A minibinder against ribosomal protein uL23

A surface made largely of loops poses a double problem for a binder: exposed nonpolar side chains need covering, while the backbone groups between them still need hydrogen-bond partners. This site on large ribosomal subunit protein uL23 from Clostridium beijerinckii was of that kind, with loops rich in isoleucine and phenylalanine set beside helices and a stretch of strand.

Target sequence: MKLTSHDIIRKPIITEKSMASMAEKRYTFIVHVDANKSQIKRAVEEVFNVKVESVNTINGLGKTKRMGVHVGKRSDYKKAIVTLTEESNGIEFFEGMQ

Starting minibinder, 86 residues: SEYLNDEEVKRRIEYLRRRGIRIGEELKRKGYRMTREEKLRTYRDIEEVLEGLKKLEKYEKFYEEVHRIRIHLQFGKRFLEVLLAQ

Co-folded model of the target and the binder:
Amino acid sequence: MKLTSHDIIRKPIITEKSMASMAEKRYTFIVHVDANKSQIKRAVEEVFNVKVESVNTINGLGKTKRMGVHVGKRSDYKKAIVTLTEESNGIEFFEGMQ
Amino acid sequence: SEYLNDEEVKRRIEYLRRRGIRIGEELKRKGYRMTREEKLRTYRDIEEVLEGLKKLEKYEKFYEEVHRIRIHLQFGKRFLEVLLAQ
Repeated sequence: MKLTSHDIIRKPIITEKSMASMAEKRYTFIVHVDANKSQIKRAVEEVFNVKVESVNTINGLGKTKRMGVHVGKRSDYKKAIVTLTEESNGIEFFEGMQ
Repeated sequence: SEYLNDEEVKRRIEYLRRRGIRIGEELKRKGYRMTREEKLRTYRDIEEVLEGLKKLEKYEKFYEEVHRIRIHLQFGKRFLEVLLAQ
């Protein structure tokens, strides 16, 4: 399976909590569940034209098992918390869009 | 629904990109200082650009360009949603 940068980053997550983290150049994304940290780092650097210092991932599980859950369905998601280097530009409103 | 050739698709993408850039510059300049009316107008503008990008999804060779613009717009859209909820 080939995971390209545009397949990896699914959407940004911005909440009141994550908005405060943006001041520390930390950003949260929903990413492809199969993406590893190296792939996520490259994808964020390419898409936003920034320099990434670290990536932390969080795997979410659909813990509640109910009669409506179909066999084989993945309700899992992966979040990536991406921290940029101090020298990097922030991921700001369309600044890396070219 | 009209089928576009490559050059027409590129022009449409550039138009949407330029609209996206203008939206981003307004968000960067005003951000937290936008009035509620400015936030709502900008939100609608973002929605319009996203809808234009959605119509381009069928052109697979341009997916990367379209996705890059979409991700930036979704960032701005979500930012405005948080501000409007305050």

All structures and binding changes described here were computed, and none was checked by experiment.

Helix 3 of the binder supplied most of the starting interface, meeting target residues from H6 to M22 as well as V47 and F48. Helix 1 lay against the target's C-terminal loop, around F93 to M97. Each step edited the working design, meaning the best binder up to that point.

1. L27F/F75A changed a leucine that lay against target F93 and a phenylalanine surrounded by target P12, I14, M22, Y27 and I91. This form of the binder was predicted to grip the target less tightly and was set aside. No reliable model of the complex emerged. Lost nonpolar contact at position 75 or crowding at 27 could have been responsible.

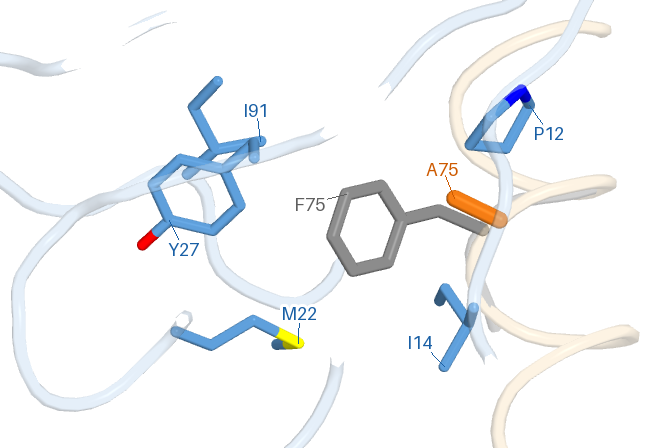
F75A laid onto the earlier pose, with the old side chain gray, the new one orange, and target P12, I14, M22, Y27 and I91 blue. These views use one predicted model apiece and draw its polar contacts as dashes; only those that persist from model to model count as bonds in the text.

2. G20L/Q74L/V82M replaced a glycine that grazed target F94 and M97, a glutamine on target P12, and a valine against target I14, T15 and M19. Relative to the working design, these edits weakened the predicted association and were dropped. The variant could not be placed with confidence. Positions 20 and 82 may have lacked room for longer side chains, though neither edit was tested alone.

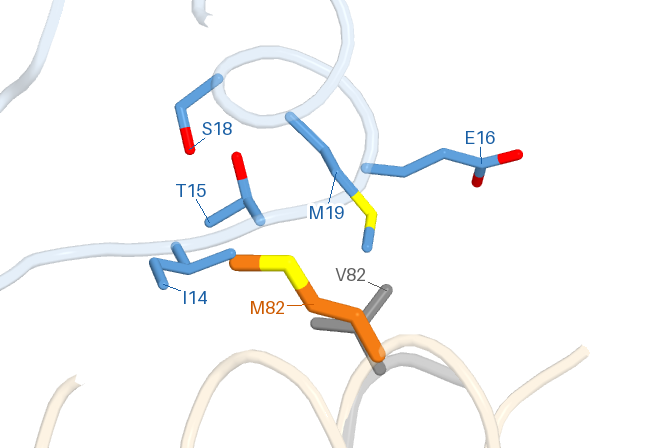
V82M superimposed on the earlier pose, near target I14, T15, E16 and M19.

3. R17V/H67M/Q74Y altered the residues resting on target M97, H6 and P12, respectively. Binder H67 also hydrogen-bonded to the backbone of target H6 and I9. The model indicated impaired binding, so the starting design stayed. The new geometry was uncertain. Methionine cannot reproduce the histidine's hydrogen bonds, which offered one possible explanation among the three edits.

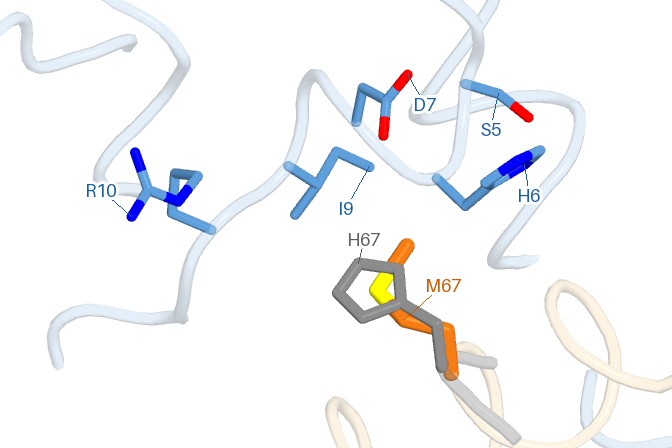
H67M laid onto the earlier pose, beside target H6, I9 and R10.

4. R17W/G24M/F75V exchanged the arginine on target M97, a glycine just within reach of target F93 and F94, and the ring between target P12, I14 and I91. Computed binding after these edits was weaker, and none was retained. Without a trustworthy pose, the added bulk on helix 1 could not be separated from the trimming on helix 3.

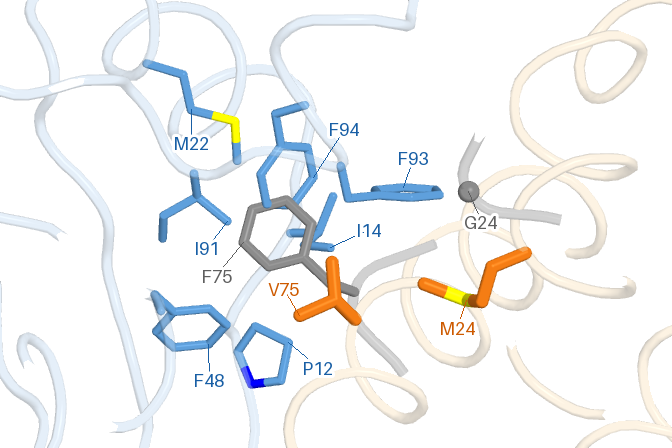
F75V and G24M with target P12, I14, I91, F93 and F94.

5. H72Y acted on a histidine nestled among target V47, F48, F94 and M97. The variant's predicted affinity was lower than that of the working design, and histidine was kept. No dependable pose was obtained. Although the neighbors were nonpolar and partly aromatic, the space between them was perhaps too short for tyrosine.

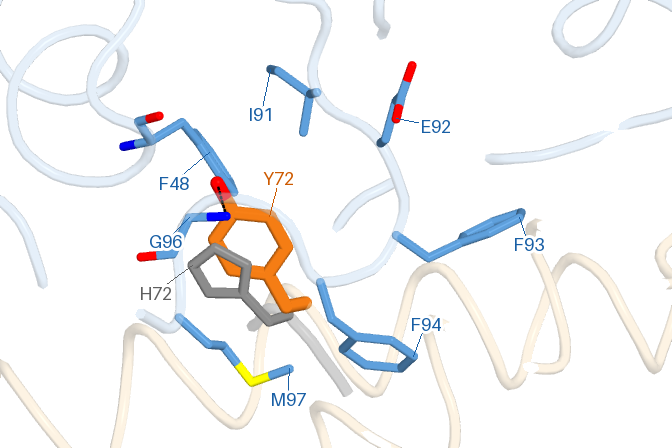
H72Y among target F48, F93, F94 and M97.

6. L83E put a carboxylate in place of the leucine that covered target M19. The L83E form was expected to grip less tightly and was discarded. Its placement remained unresolved, but a charged group, costly to strip of water, would plausibly be a poor partner for methionine.

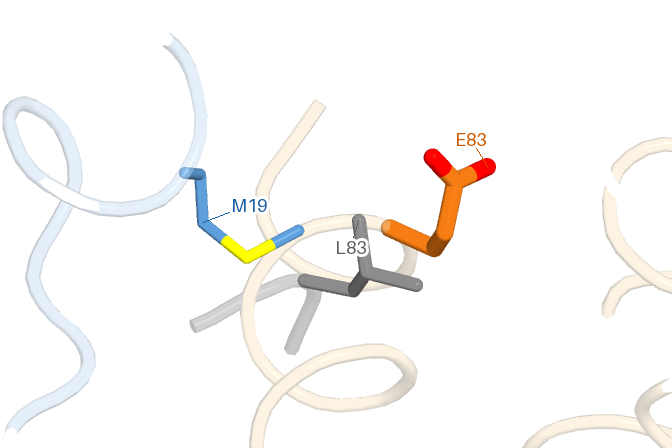
L83E beside target M19.

7. R78Q replaced an arginine that leaned on target I14 and hydrogen-bonded to its backbone. Relative to the working design, the edit greatly strengthened the modelled association and was carried forward. Glutamine bonded to the backbone of both target P12 and I14 and packed against them, while binder I71 gained contact with P12. A short amide, able to donate and accept hydrogen bonds, probably matched this exposed backbone better than arginine's side chain, which only donates.

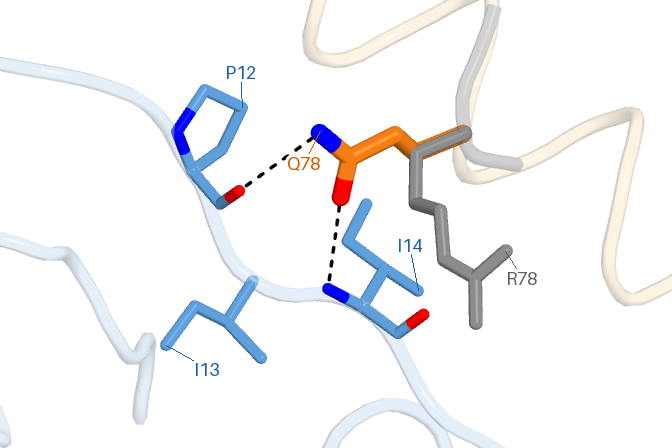
R78Q alongside target P12, I13 and I14.

8. G24W introduced an indole where glycine had only brushed target F93 and F94. The model reported impaired binding, and glycine stayed. Tryptophan packed against both rings, and binder F75 reached target F93. However, binder K28 lost its contact with F93 and its salt bridge to target E95, and binder L73 left target F94. The bulky ring apparently displaced more useful interactions than it supplied.

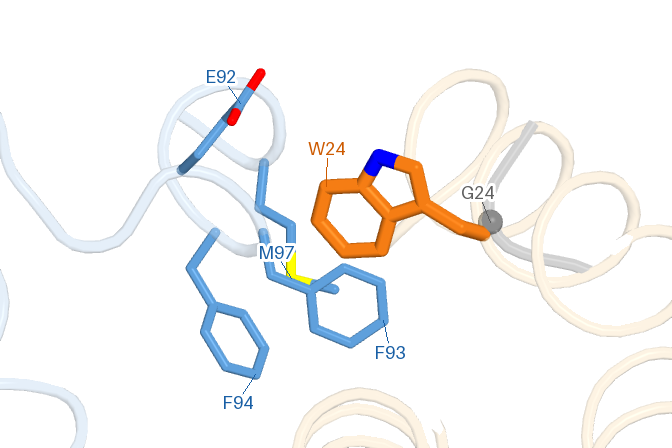
G24W near target F93, F94 and M97, with the old binder laid onto the new pose.

9. F75K/Q78R changed the phenylalanine enclosed by target residues including P12, I14, F29 and I91, and the glutamine bonded to the backbone of target P12 and I14. Predicted binding afterward was far weaker, and the pair was rejected. No credible pose resulted. Undoing step 7 might alone have explained the loss, though a lysine charge in nonpolar surroundings could have added to it.

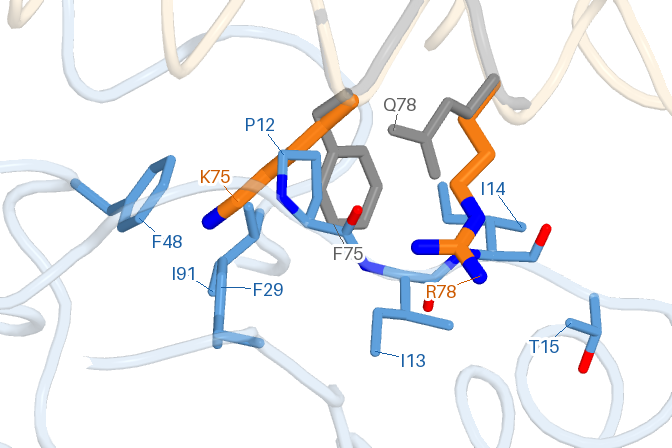
F75K and Q78R superimposed on the earlier pose, with target P12, I14, F29, F48 and I91.

10. Y32R/R68T/H72L involved a loop tyrosine that skimmed target M19, an arginine bonded to the backbone of target V47 and G96, and the histidine among target V47, F48, F94, G96 and M97. The variant's computed affinity was lower, so the working design stood. T68 touched V47 without the hydrogen bonds, L72 met only target F48 and F93, and R32 remained peripheral. Binder Q86 gained a hydrogen bond to target E16, but binder L27 and K28 lost F93. A looser hold on the target's C-terminal loop was a likely combined cost.

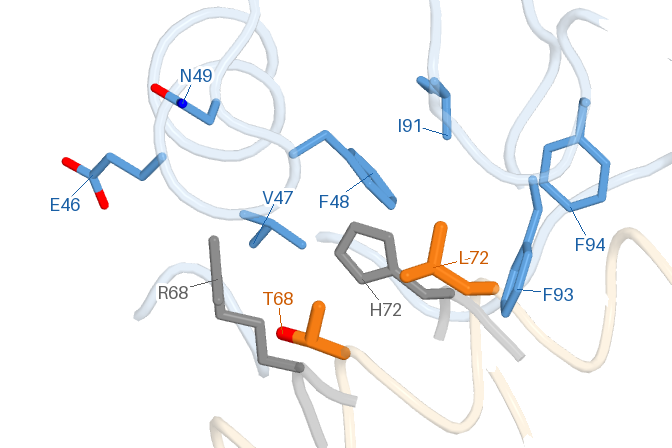
H72L and R68T with target V47, F48, F93 and F94.

11. E25Y replaced a glutamate in marginal contact with target Q98. This form was predicted to hold the target less tightly and was not adopted. Tyrosine found no lasting partner, and binder K28 no longer packed against target F93. These small changes did not clearly explain the result.

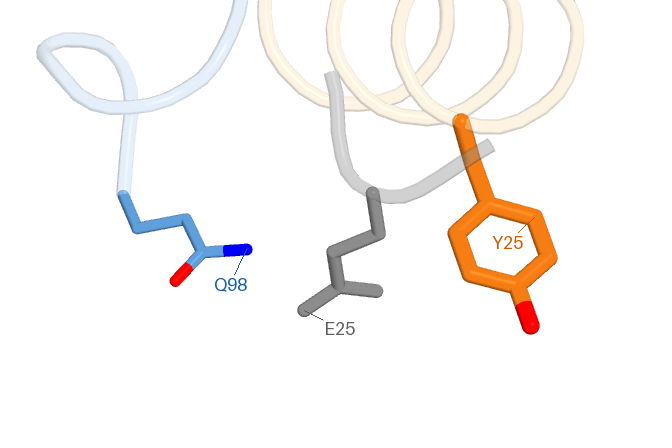
E25Y near target Q98.

12. V82W enlarged a valine seated against target I14, T15, E16 and M19. Relative to the working design, it greatly weakened the predicted association, and valine was retained. The complex could not be modelled reliably. Tryptophan probably overfilled a shallow seat, a reading consistent with the methionine variant in step 2.

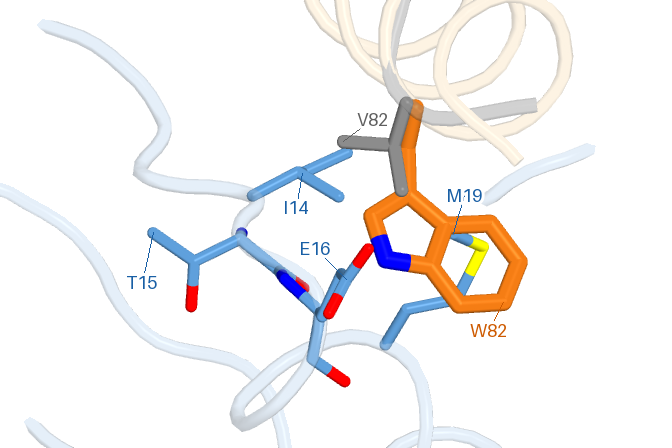
V82W laid onto the earlier pose, against target I14, T15, E16 and M19.

13. I71M exchanged a branched side chain touching target I9, K11, P12 and F48 for an unbranched one. The model indicated improved binding, and the edit joined the working design. Methionine kept I9 and F48, gave up K11 and P12, and reached target V47, although binder R68 lost its bond to the V47 backbone. The flexible chain may have fitted the nonpolar surface between I9 and V47 more comfortably.

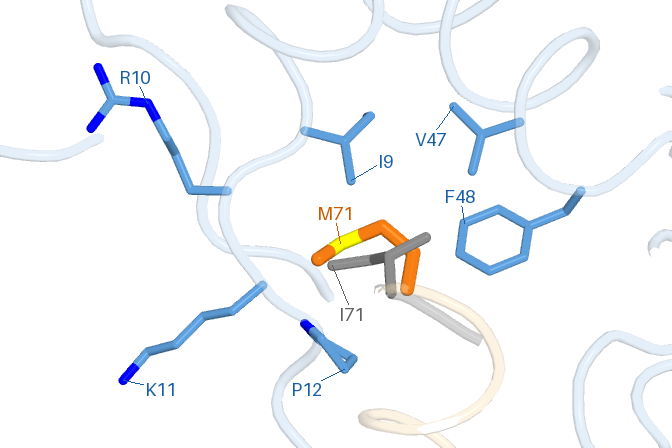
I71M among target I9, K11, P12, V47 and F48.

14. F75Y added a hydroxyl to the ring contacting target P12, I14, M22, Y27, I91 and E92. Computed binding after the edit was weaker, and it was dropped. Tyrosine kept most of those neighbors, trading E92 for target F29. Binder F79 shifted from target M22 to F93, and binder L83 lost target M19. Accommodating the hydroxyl seemingly disturbed packing farther along helix 3.

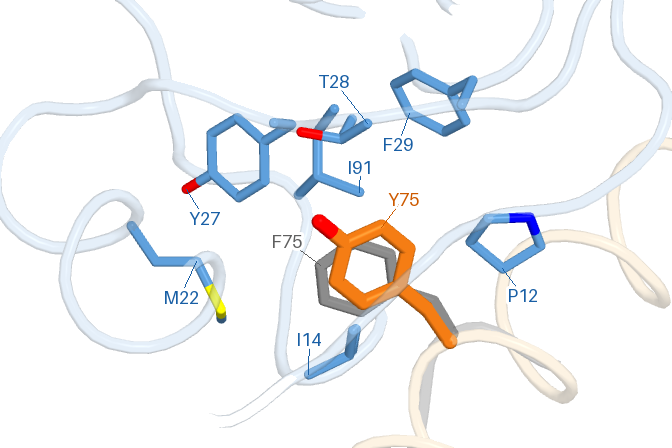
F75Y surrounded by target P12, I14, M22, Y27, F29 and I91.

15. L83F substituted an aromatic ring for the leucine on target M19. The variant's predicted affinity was lower than the working design's, so leucine remained. Phenylalanine still touched M19, but binder F75 exchanged target M22 and E92 for F29, F48 and F93, and binder K28 lost F93. Together with step 6, this suggested that shape mattered here as well as nonpolar character.

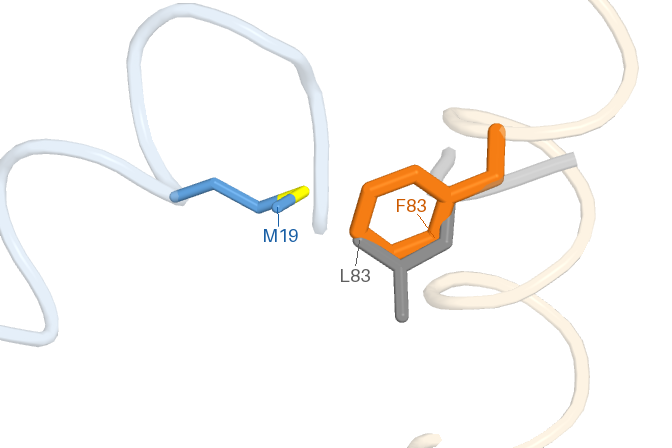
L83F next to target M19.

16. R17F removed an arginine that, in the working design, hydrogen-bonded to the backbone of target M97. The R17F form was expected to grip less tightly and was set aside. The ring lay against target F94 and M97. Binder I21 and I69 gained contact with F94 while binder I23 and L27 lost it, and I21 left M97. The rearranged packing presumably failed to repay the lost hydrogen bond.

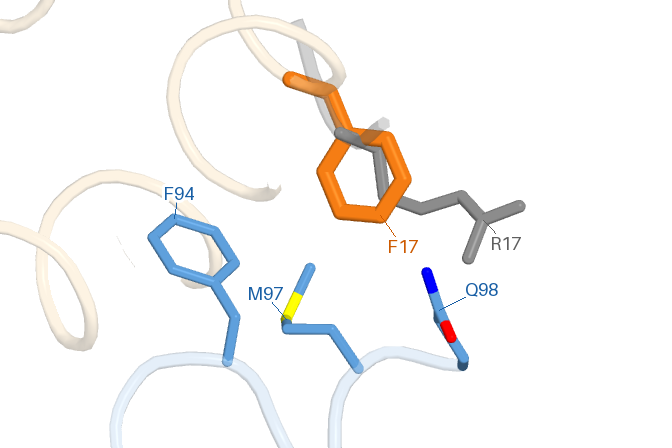
R17F with target F94, M97 and Q98.

17. G20A/F75V added a methyl group at the glycine bordering target F94 and M97, and shortened the residue among target P12, I14, M22, Y27, I91 and E92. Relative to the working design, the pair strengthened the modelled association, and both were kept. A20 packed against M97, and V75 against target P12, F48, I91 and E92. Binder K28 gained packing on target E95, and binder R68 regained its bond to the target V47 backbone. Alanine may have steadied helix 1 while valine let helix 3 settle, but neither effect was isolated. F75V had also appeared in step 4, so that loss had not ruled out valine in another context.

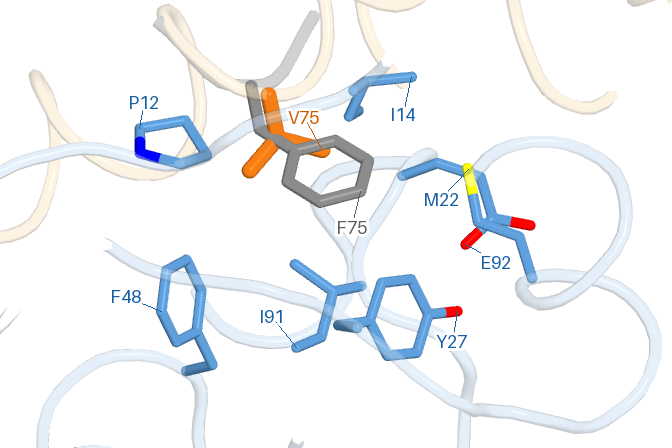
F75V among target P12, I14, F48, I91 and E92.

18. Y63L/Q74E/F79W changed a tyrosine on target H6, the glutamine on target P12, and a phenylalanine on target M19 and M22. The model showed improved binding, and all three entered the working design. Each new residue kept those partners, W79 also reached target F93, and binder M71 added target K11. The indole plausibly linked the methionines to the C-terminal loop, and glutamate may have suited the nearby positive charge of K11, but the credit belonged to the set.

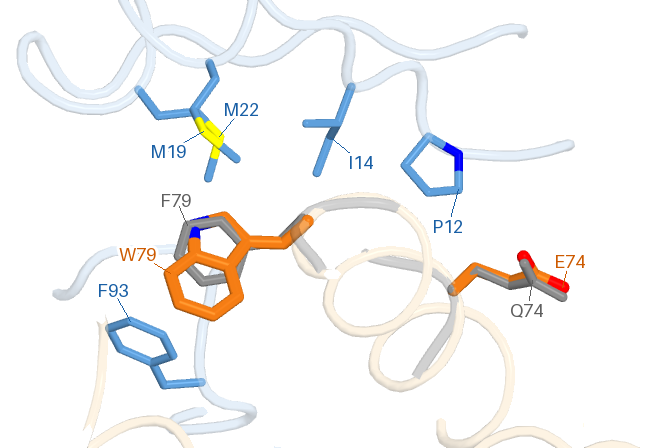
F79W and Q74E with target P12, I14, M19, M22 and F93.

19. R68I replaced the arginine that rested on target V47 and bonded to the backbone of target V47 and G96. Predicted binding after the edit was about the same, and the working design kept arginine. Isoleucine preserved the V47 packing without either hydrogen bond. Those bonds perhaps contributed little net energy, or nonpolar contact made up for them.

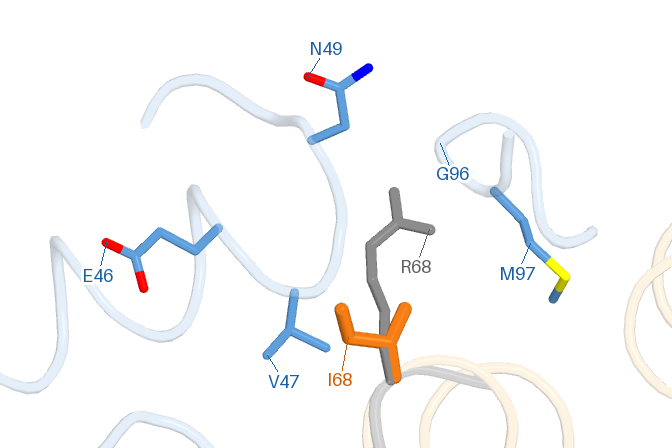
R68I near target E46, V47, G96 and M97.

The best design overall was that of step 18, which carried G20A/Y63L/I71M/Q74E/F75V/R78Q/F79W. Its interface was modelled with confidence, and it was predicted to bind far better than the start.

Final sequence: SEYLNDEEVKRRIEYLRRRAIRIGEELKRKGYRMTREEKLRTYRDIEEVLEGLKKLEKYEKFLEEVHRIRMHLEVGKQWLEVLLAQ

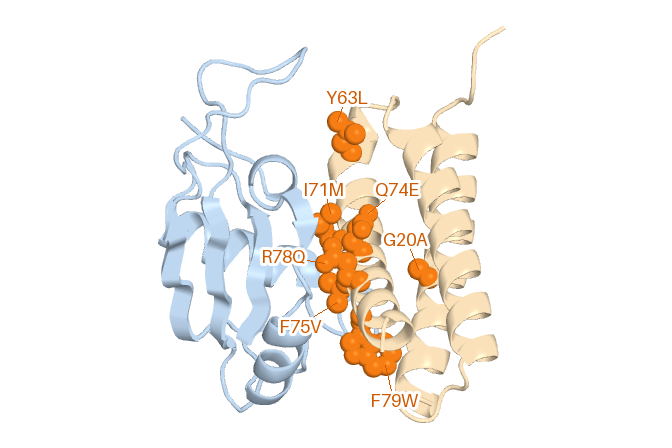
The whole final complex, with the target pale blue, the binder pale orange, and side chains that differ from the start as orange spheres.

The predictions favored a binder whose helix 3 combined backbone recognition with closely sized nonpolar packing. The clearest preference was for glutamine at binder position 78, hydrogen-bonded to the backbone of target P12 and I14. Flexible methionine at binder position 71, against target I9, V47 and F48, also helped on its own. Histidine at 72, valine at 82 and leucine at 83 each outperformed the replacements tried, the first beside target F48 and F94 and the other two on target M19. Binder A20 with V75, and L63 with E74 and W79, were favored as groups. Position 68 accepted either arginine or isoleucine against target V47.

On helix 1, the predictions favored small residues at 20 and 24 and arginine at 17, with binder L27 and K28 holding the target's C-terminal loop. They disfavored aromatic additions at binder positions 17, 24 and 25, tyrosine at 72 or 75, tryptophan at 82, and glutamate or phenylalanine at 83. Added bulk appeared most useful where it reached new target surface while leaving the neighboring contacts in place.